Reading a nanobody interface with a plasmid maintenance system killer protein

The target is a bacterial plasmid maintenance system killer protein: MIINFKCKETEKVFKGEHSKKFSPDVAKTGKRKLDMLHASYKEQDLRVPPANRFEKLQGDLKGFYSIRINDQFRLIFQFRDGNAYNAYIDDYHK

The starting binder is a nanobody: QVQLQESGGGLVQAGGSLRLSCAASGTGFTIYGSGWYRQAPGKERELVASIDSKRNTNYADSVKGRFTISRDNAKNTVYLQMNSLKPEDTAVYYCAVLALLLSKPGSVYRYWGQGTQVTVSS

The predicted pose of the binder on its target:
């Protein structure tokens, strides 16, 4: 289950509320990914579907994971014991 | 609502093959993604393979090259072809489906089958 959010705009996306920060397409896909995260019990559940491109993050985000929303945005979160913490949608440039 | 029916399990000798099927039935849904999990006695359930609506796939290292996941969108059915079976593949195999429901737009729901037993004898 998602326990909390790092970002109030991401929380609005999860609730199906309008977000001024994210485009309608990002919000639509973002909500689907948040629903998947909320329904996940173990890390491996996030590899379903494969398009999530589930990753363990490194460096300054050590201890965080990401799943893909689109080519520009990812959902970032901590995950332990079936719960997700500090979830937020962010721009991902490499 | 979505109902999953698994089939194709059974007893097979090592080196043999089985094909598992998971048929999703009901009205007002589409399949967003699917996966096969397995659980051996005394062990945790593990993801074996997954597939999405664009047929991208992912496999556990222990089954790469031996197992193939596929889907038939017309039948709302997901398959797991299991070749070169080993005794360590013995487990209950569960289908999982992520569904988009027409009655609740913008939400994704996970459904589980009841499982099918696969037993690989030496």
């Amino acid at each position: 289950m998602i326990i909390n959010f790092k970002c109030k705009e991401t929380e609005k996306v999860f609730k199906g509320e309008h977000s001024k920060k994210f485009s309608p397409d990002v919000a639509k896909t973002g909500k689907r990914k948040l629903d998947m995260l909320h329904a996940s019990y173990k890390e491996q559940d996030l590899r379903v579907p494969p398009a999530n491109r589930f990753e363990k993050l490194q460096g300054d985000l050590k201890g965080f994971y990401s799943i893909r929303i689109n080519d520009q945005f990812r959902l970032i979160f901590q995950f332990r014991d079936g719960n997700a913490y500090n979830a937020y949608i962010d721009d991902y440039h490499k | 609502q979505v109902q999953l029916q698994e089939s194709g399990g059974g007893l097979v000798q090592a080196g043999g093959s089985l094909r598992l099927s998971c048929a999703a039935s009901g009205t007002g849904f589409t399949i967003y993604g699917s996966g096969w999990y397995r659980q051996a006695p005394g062990k945790e359930r593990e993801l074996v393979a997954s597939i999405d609506s664009k047929r991208n796939t992912n496999y556990a290292d222990s089954v790469k090259g031996r197992f193939t996941i596929s889907r038939d969108n017309a039948k709302n059915t997901v398959y797991l072809q299991m070749n070169s079976l080993k005794p360590e593949d013995t487990a209950v195999y569960y289908c999982a489906v992520l569904a988009l429901l027409l009655s609740k737009p913008g939400s994704v729901y996970r459904y589980w089958g009841q499982g099918t037993q696969v037993t690989v004898s030496s």

Residues are numbered sequentially along each chain, not by an antibody scheme. Every structure and outcome here is a computed prediction, not a laboratory measurement.

The binder's framework meets the target through Tyr37, Glu44, Arg45 and Leu47, which together touch target Lys42, Gln44, Asp45, Arg47 and Val48. In CDR2, Ser50 and Asp52 hydrogen-bond to the backbone of target Arg47 and Ala51, respectively, and join Asn58 around target Pro50. CDR1's Tyr32 rests on target Met36 and Pro49. In CDR3, Leu98 covers target Met36 and Val48, while Leu100 and Val108 lie against target Arg32. Each step changes the binder and is compared with the current lead, initially this design.

What is the predicted binding outcome of Asp52Tyr?

Result: A large reduction. Aspartate packs against target Pro50 and hydrogen-bonds to the Ala51 backbone, whereas the variant has no reliable placement. A bulky ring probably cannot reproduce that compact polar fit.

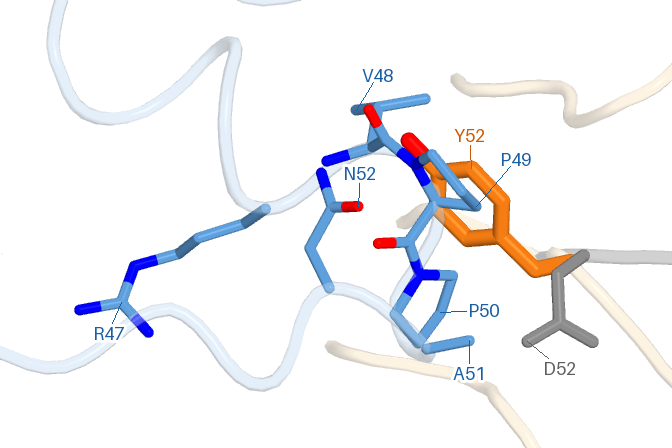
Asp52Tyr is overlaid on the earlier pose near target Pro50 and Ala51, with the old side chain gray, the new one orange and target residues blue. Only one of the repeated predictions is pictured each time, with dashes for its possible hydrogen bonds; the text goes by what most predictions agree on, which may be fewer bonds.

Where is Ser50Leu/Ser107Gly predicted to land relative to the current lead?

Result: Far below it, with no dependable pose. Binder Ser107 only grazes target Lys31 and Asp35, while Ser50 bonds to the target backbone beside Val48 and Pro50. Losing that hydroxyl is the likelier cause, though the changes are not separated.

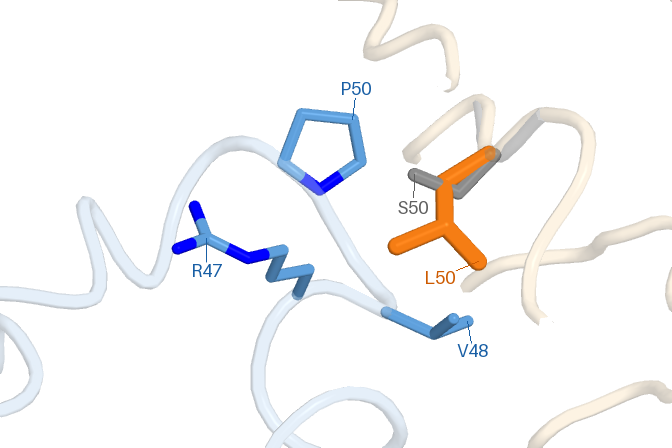
Ser50Leu is overlaid on the earlier pose beside target Arg47, Val48 and Pro50.

Which direction does modelled binding move with Ile51Arg?

Result: Downward, and the docking becomes uncertain. Isoleucine only brushes target Pro49 and Pro50, so lost contacts explain little. It may instead support CDR2 in a way a long, charged residue cannot.

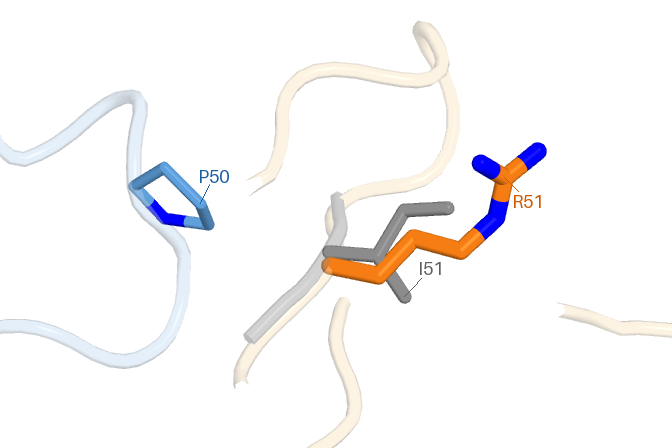
Ile51Arg is shown with target Pro50.

Does Gly106Thr hurt predicted binding?

Result: No, it is essentially unchanged. Threonine skims target Lys31, Arg32 and Asp35 as glycine does, and also Lys28. New hydrogen bonds, from the binder's Pro105 backbone to target Arg32 and from Ser107 to target Asp35, bring no clear benefit. The starting design remains the lead.

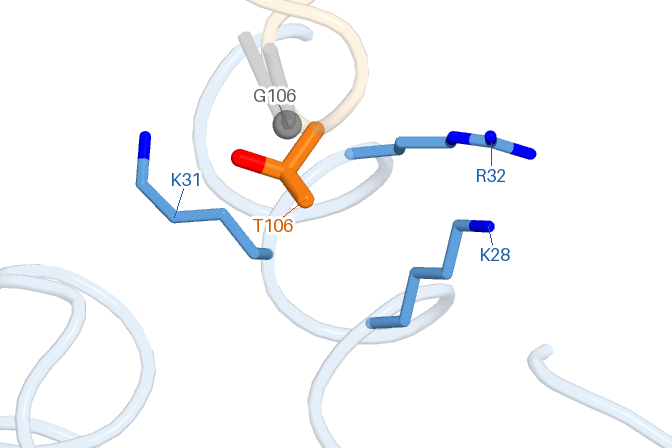
Gly106Thr is shown with target Lys28, Lys31 and Arg32.

Would Ile51Met be expected to raise or lower binding?

Result: Lower it, most likely. The light touch on target Pro49 and Pro50 gives way to an unresolved pose. Methionine is also nonpolar, which suggests that isoleucine's branched shape matters.

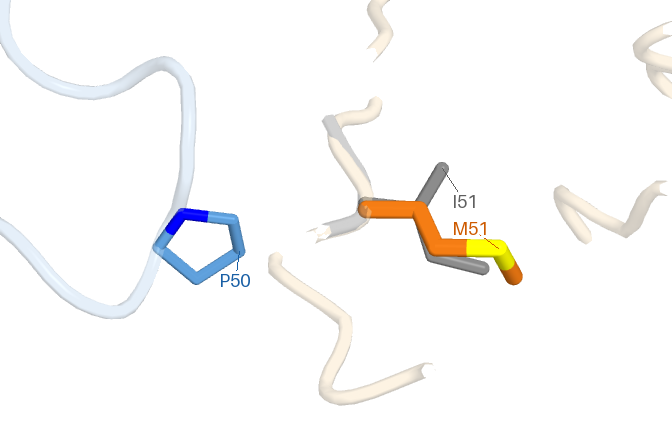
Ile51Met is shown with target Pro50.

What is the computed outcome of Ser50Lys/Asp52Asn?

Result: A large reduction, without a trustworthy pose. Both original residues hydrogen-bond to the target backbone. Lysine may crowd the site, and asparagine replaces an acceptor oxygen with a donor group; either could be responsible.

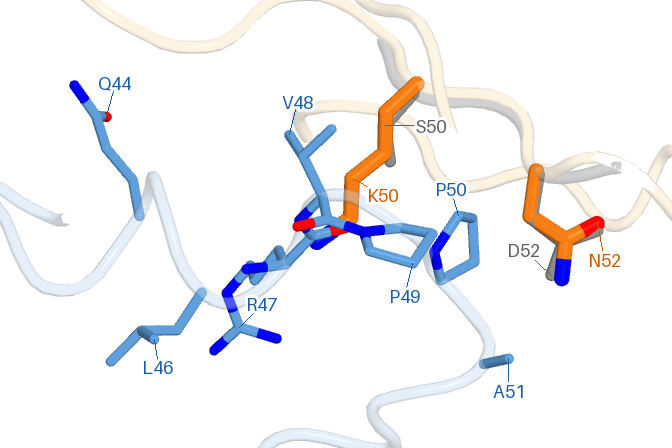
Ser50Lys/Asp52Asn is overlaid on the earlier pose along target Arg47 through Ala51.

Where does Ser50Glu/Arg110Gln fall against the current lead in the prediction?

Result: Far below it, again with no settled placement. Binder Arg110 lightly touches target Met36, Ala39, Ser40, Asp45 and Val48. Glutamate may be too long for serine's niche, but removing a positive charge near target Asp45 could also contribute.

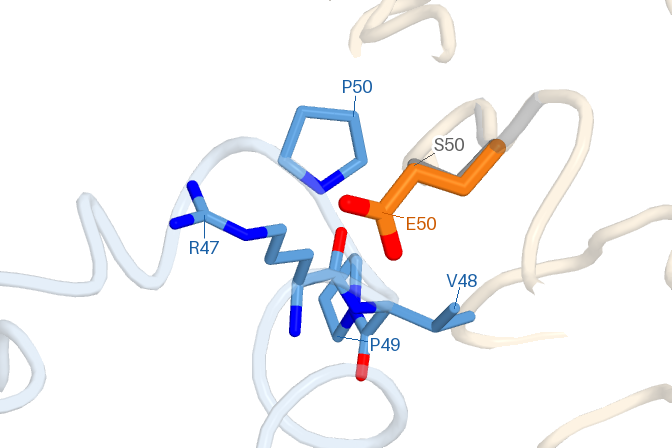
Ser50Glu is overlaid on the earlier pose along target Arg47 through Pro50.

Which way does predicted binding move with Asn58Leu?

Result: Upward. Asparagine packs against target Pro50; leucine keeps this contact and also reaches Arg47. A nonpolar side chain plausibly suits the proline ring better than an amide does. This variant becomes the current lead.

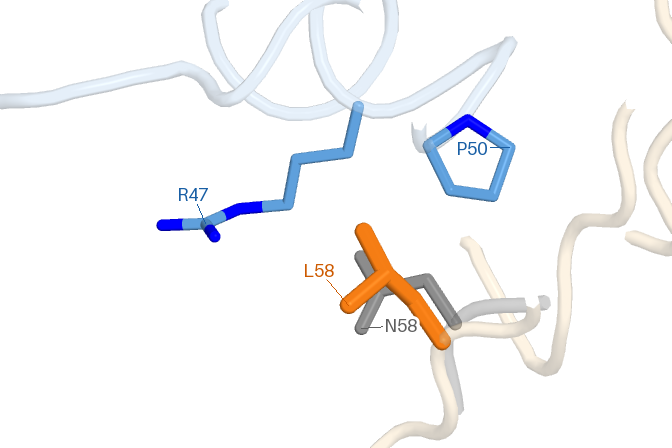
Asn58Leu is shown with target Arg47 and Pro50.

Does Tyr32Arg/Ser50Thr hurt modelled binding?

Result: Yes, severely, leaving no credible pose. In the lead, binder Tyr32 packs against target Met36 and Pro49 and hydrogen-bonds to Lys33. Arginine would bring positive charge to an already basic helix, while threonine's extra methyl might crowd the bond to the target's Arg47 backbone. The blame cannot be divided.

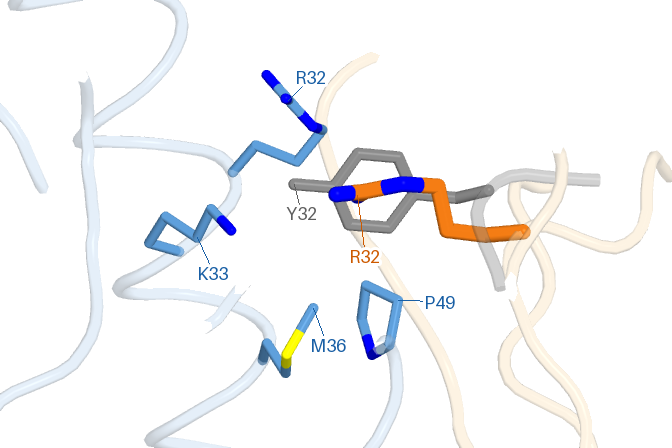
Tyr32Arg is shown with target Arg32, Lys33, Met36 and Pro49.

Would Lys54Asp/Gly106Glu be expected to raise or lower binding?

Result: Raise it, most likely. Binder position 54 has no persistent target contact either way. Glu106 packs against target Lys31, which glycine only grazes, and the binder's Pro105 backbone bonds to target Arg32. Added negative charge may suit this basic surface, though neither change is tested alone. Both are carried forward.

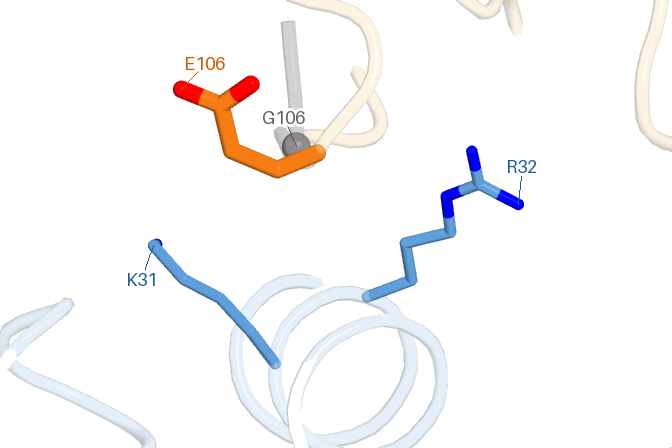
Gly106Glu is shown with target Lys31 and Arg32.

What is the predicted binding outcome of Ile51Phe?

Result: A reduction. Phenylalanine still brushes target Pro50 but no longer Pro49. So faint a difference explains little; as with arginine and methionine, the problem may be the fit within the binder.

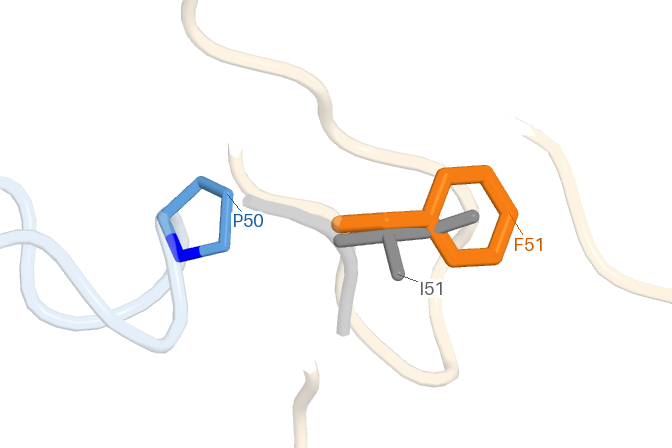
Ile51Phe is shown with target Pro50.

Where is Tyr32Phe/Glu106Trp predicted to land relative to the current lead?

Result: On par. Phenylalanine keeps the packing on target Met36 and Pro49 but loses the hydrogen bond to Lys33. Tryptophan extends beyond target Lys31 to Ala27 and Lys28. The changes may offset each other or both matter little, and neither is kept.

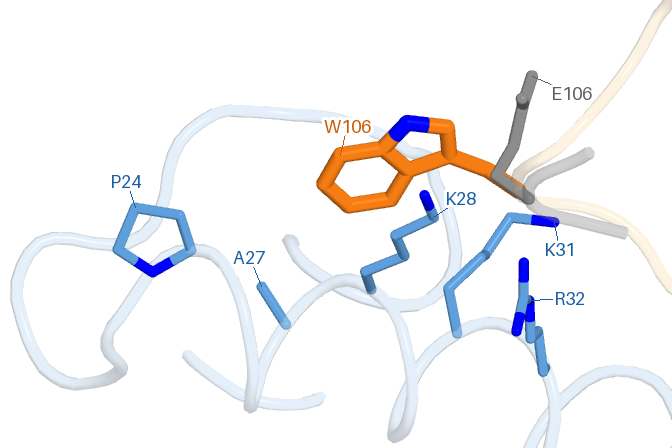
Glu106Trp is shown with target Ala27, Lys28, Lys31 and Arg32.

Which direction does computed binding move with Leu58Ala?

Result: Downward. Both residues pack against target Pro50, leucine's only steady partner in the current lead. Alanine presumably covers less of the ring, so size appears to matter along with nonpolar character.

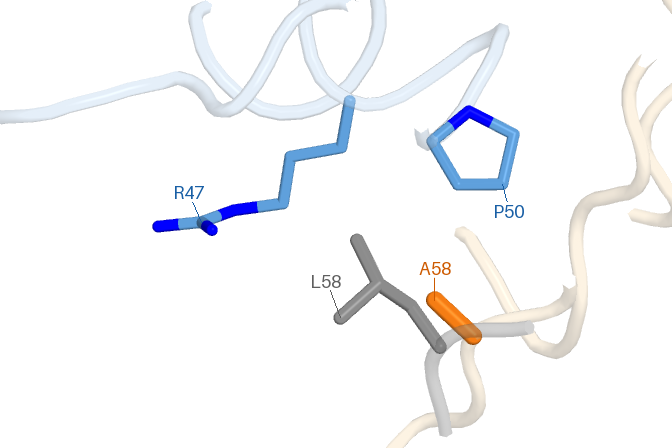
Leu58Ala is shown with target Arg47 and Pro50.

Does Lys104Pro hurt predicted binding?

Result: No, it helps greatly. Neither residue holds a target contact, but the surroundings shift. Binder Glu106 gains a salt bridge to target Arg32 and a backbone hydrogen bond to Lys31, and binder Tyr32 now packs against target Arg32. The bond from the binder's Pro105 to that arginine disappears. Proline may stiffen CDR3 in a useful shape, and removing lysine may ease charge repulsion. This becomes the current lead.

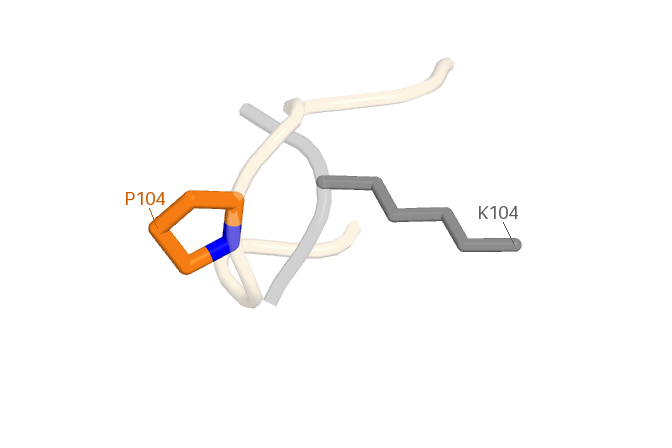
Lys104Pro is shown with the old binder overlaid on the new pose and no target residue near enough to draw.

Would Leu98Met/Leu100Ile be expected to raise or lower binding?

Result: Neither; it would likely stay about the same. Binder position 98 still covers target Met36 and Val48, and position 100 still meets Arg32. Similar nonpolar side chains seem to serve equally well, and the leucines stay.

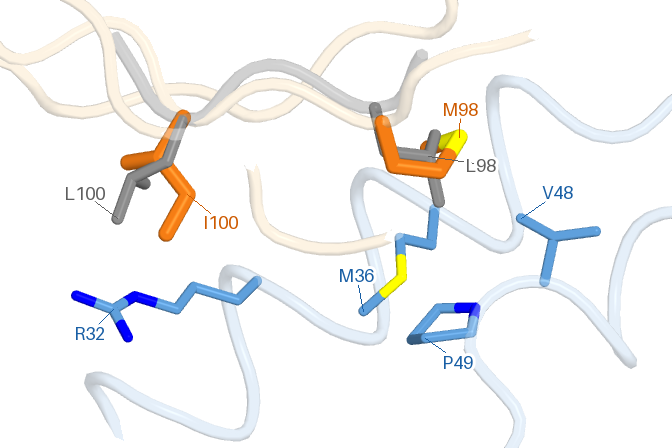
Leu98Met/Leu100Ile is shown with target Arg32, Met36, Val48 and Pro49.

What is the modelled outcome of Asn56His?

Result: No meaningful shift. Both side chains only skim target Pro50, suggesting that this position is peripheral. Asparagine stays.

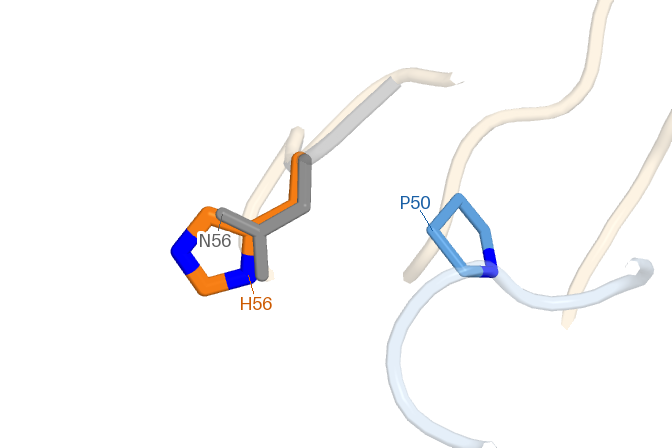
Asn56His is shown with target Pro50.

Where does Ile51Val/Asp52Ala fall against the current lead in the prediction?

Result: Far below it, with no convincing pose. Binder Asp52 packs against target Pro49, Pro50 and Ala51 and bonds to the Ala51 backbone, a bond alanine's side chain cannot make. Valine also shortens the lightly touching Ile51, so both changes may contribute.

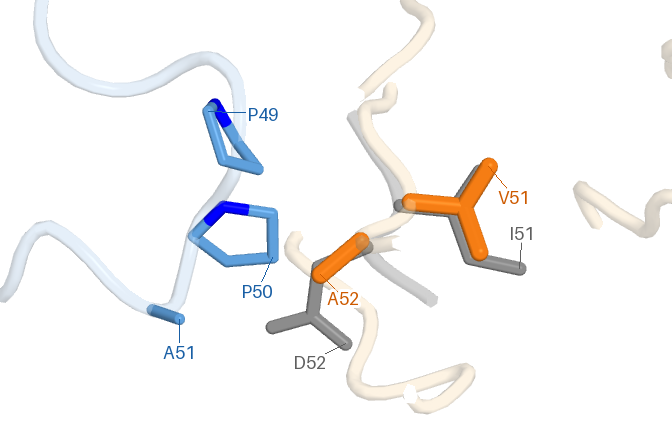
Ile51Val/Asp52Ala is shown with target Pro49, Pro50 and Ala51.

The best design carries Lys54Asp/Asn58Leu/Lys104Pro/Gly106Glu and is predicted to bind far better than the start, with a confidently modelled interface: QVQLQESGGGLVQAGGSLRLSCAASGTGFTIYGSGWYRQAPGKERELVASIDSDRNTLYADSVKGRFTISRDNAKNTVYLQMNSLKPEDTAVYYCAVLALLLSPPESVYRYWGQGTQVTVSS

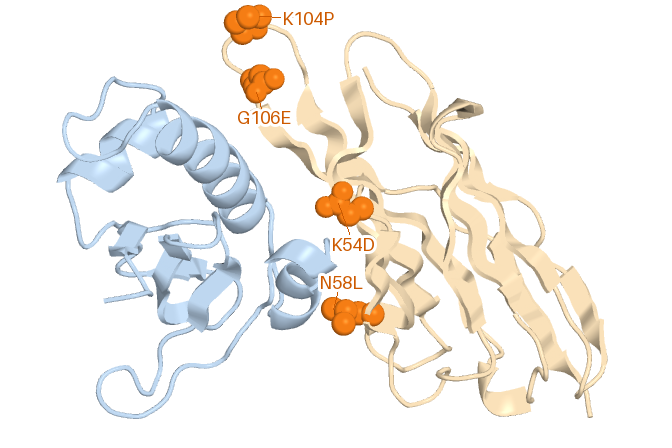
The final complex shows the target in pale blue, the binder in pale orange and the side chains that differ from the start as orange spheres.

Around target Arg47 through Ala51, the predictions favor small polar residues that bond to the backbone, namely binder Ser50 and Asp52, backed by Ile51 and flanked by a sizeable nonpolar Leu58. Avoid replacing isoleucine at 51, adding bulk at 52 or shrinking 58. Every variant altering Ser50 also fares badly, although each includes another change.

Along the target's basic helix, the predictions favor proline at binder position 104, an aromatic ring at 32 and nonpolar residues at 98 and 100. Glu106, adopted together with Asp54, pairs with target Arg32, though its charge is not shown to be essential. Binder Val108 packs against that arginine, and Arg110 hydrogen-bonds to target Ala39, Ser40 and Asp45. The framework contacts, including Tyr37 with target Asp45 and Glu44 with target Lys42, persist from start to finish and go untested, so preserving them is the cautious choice.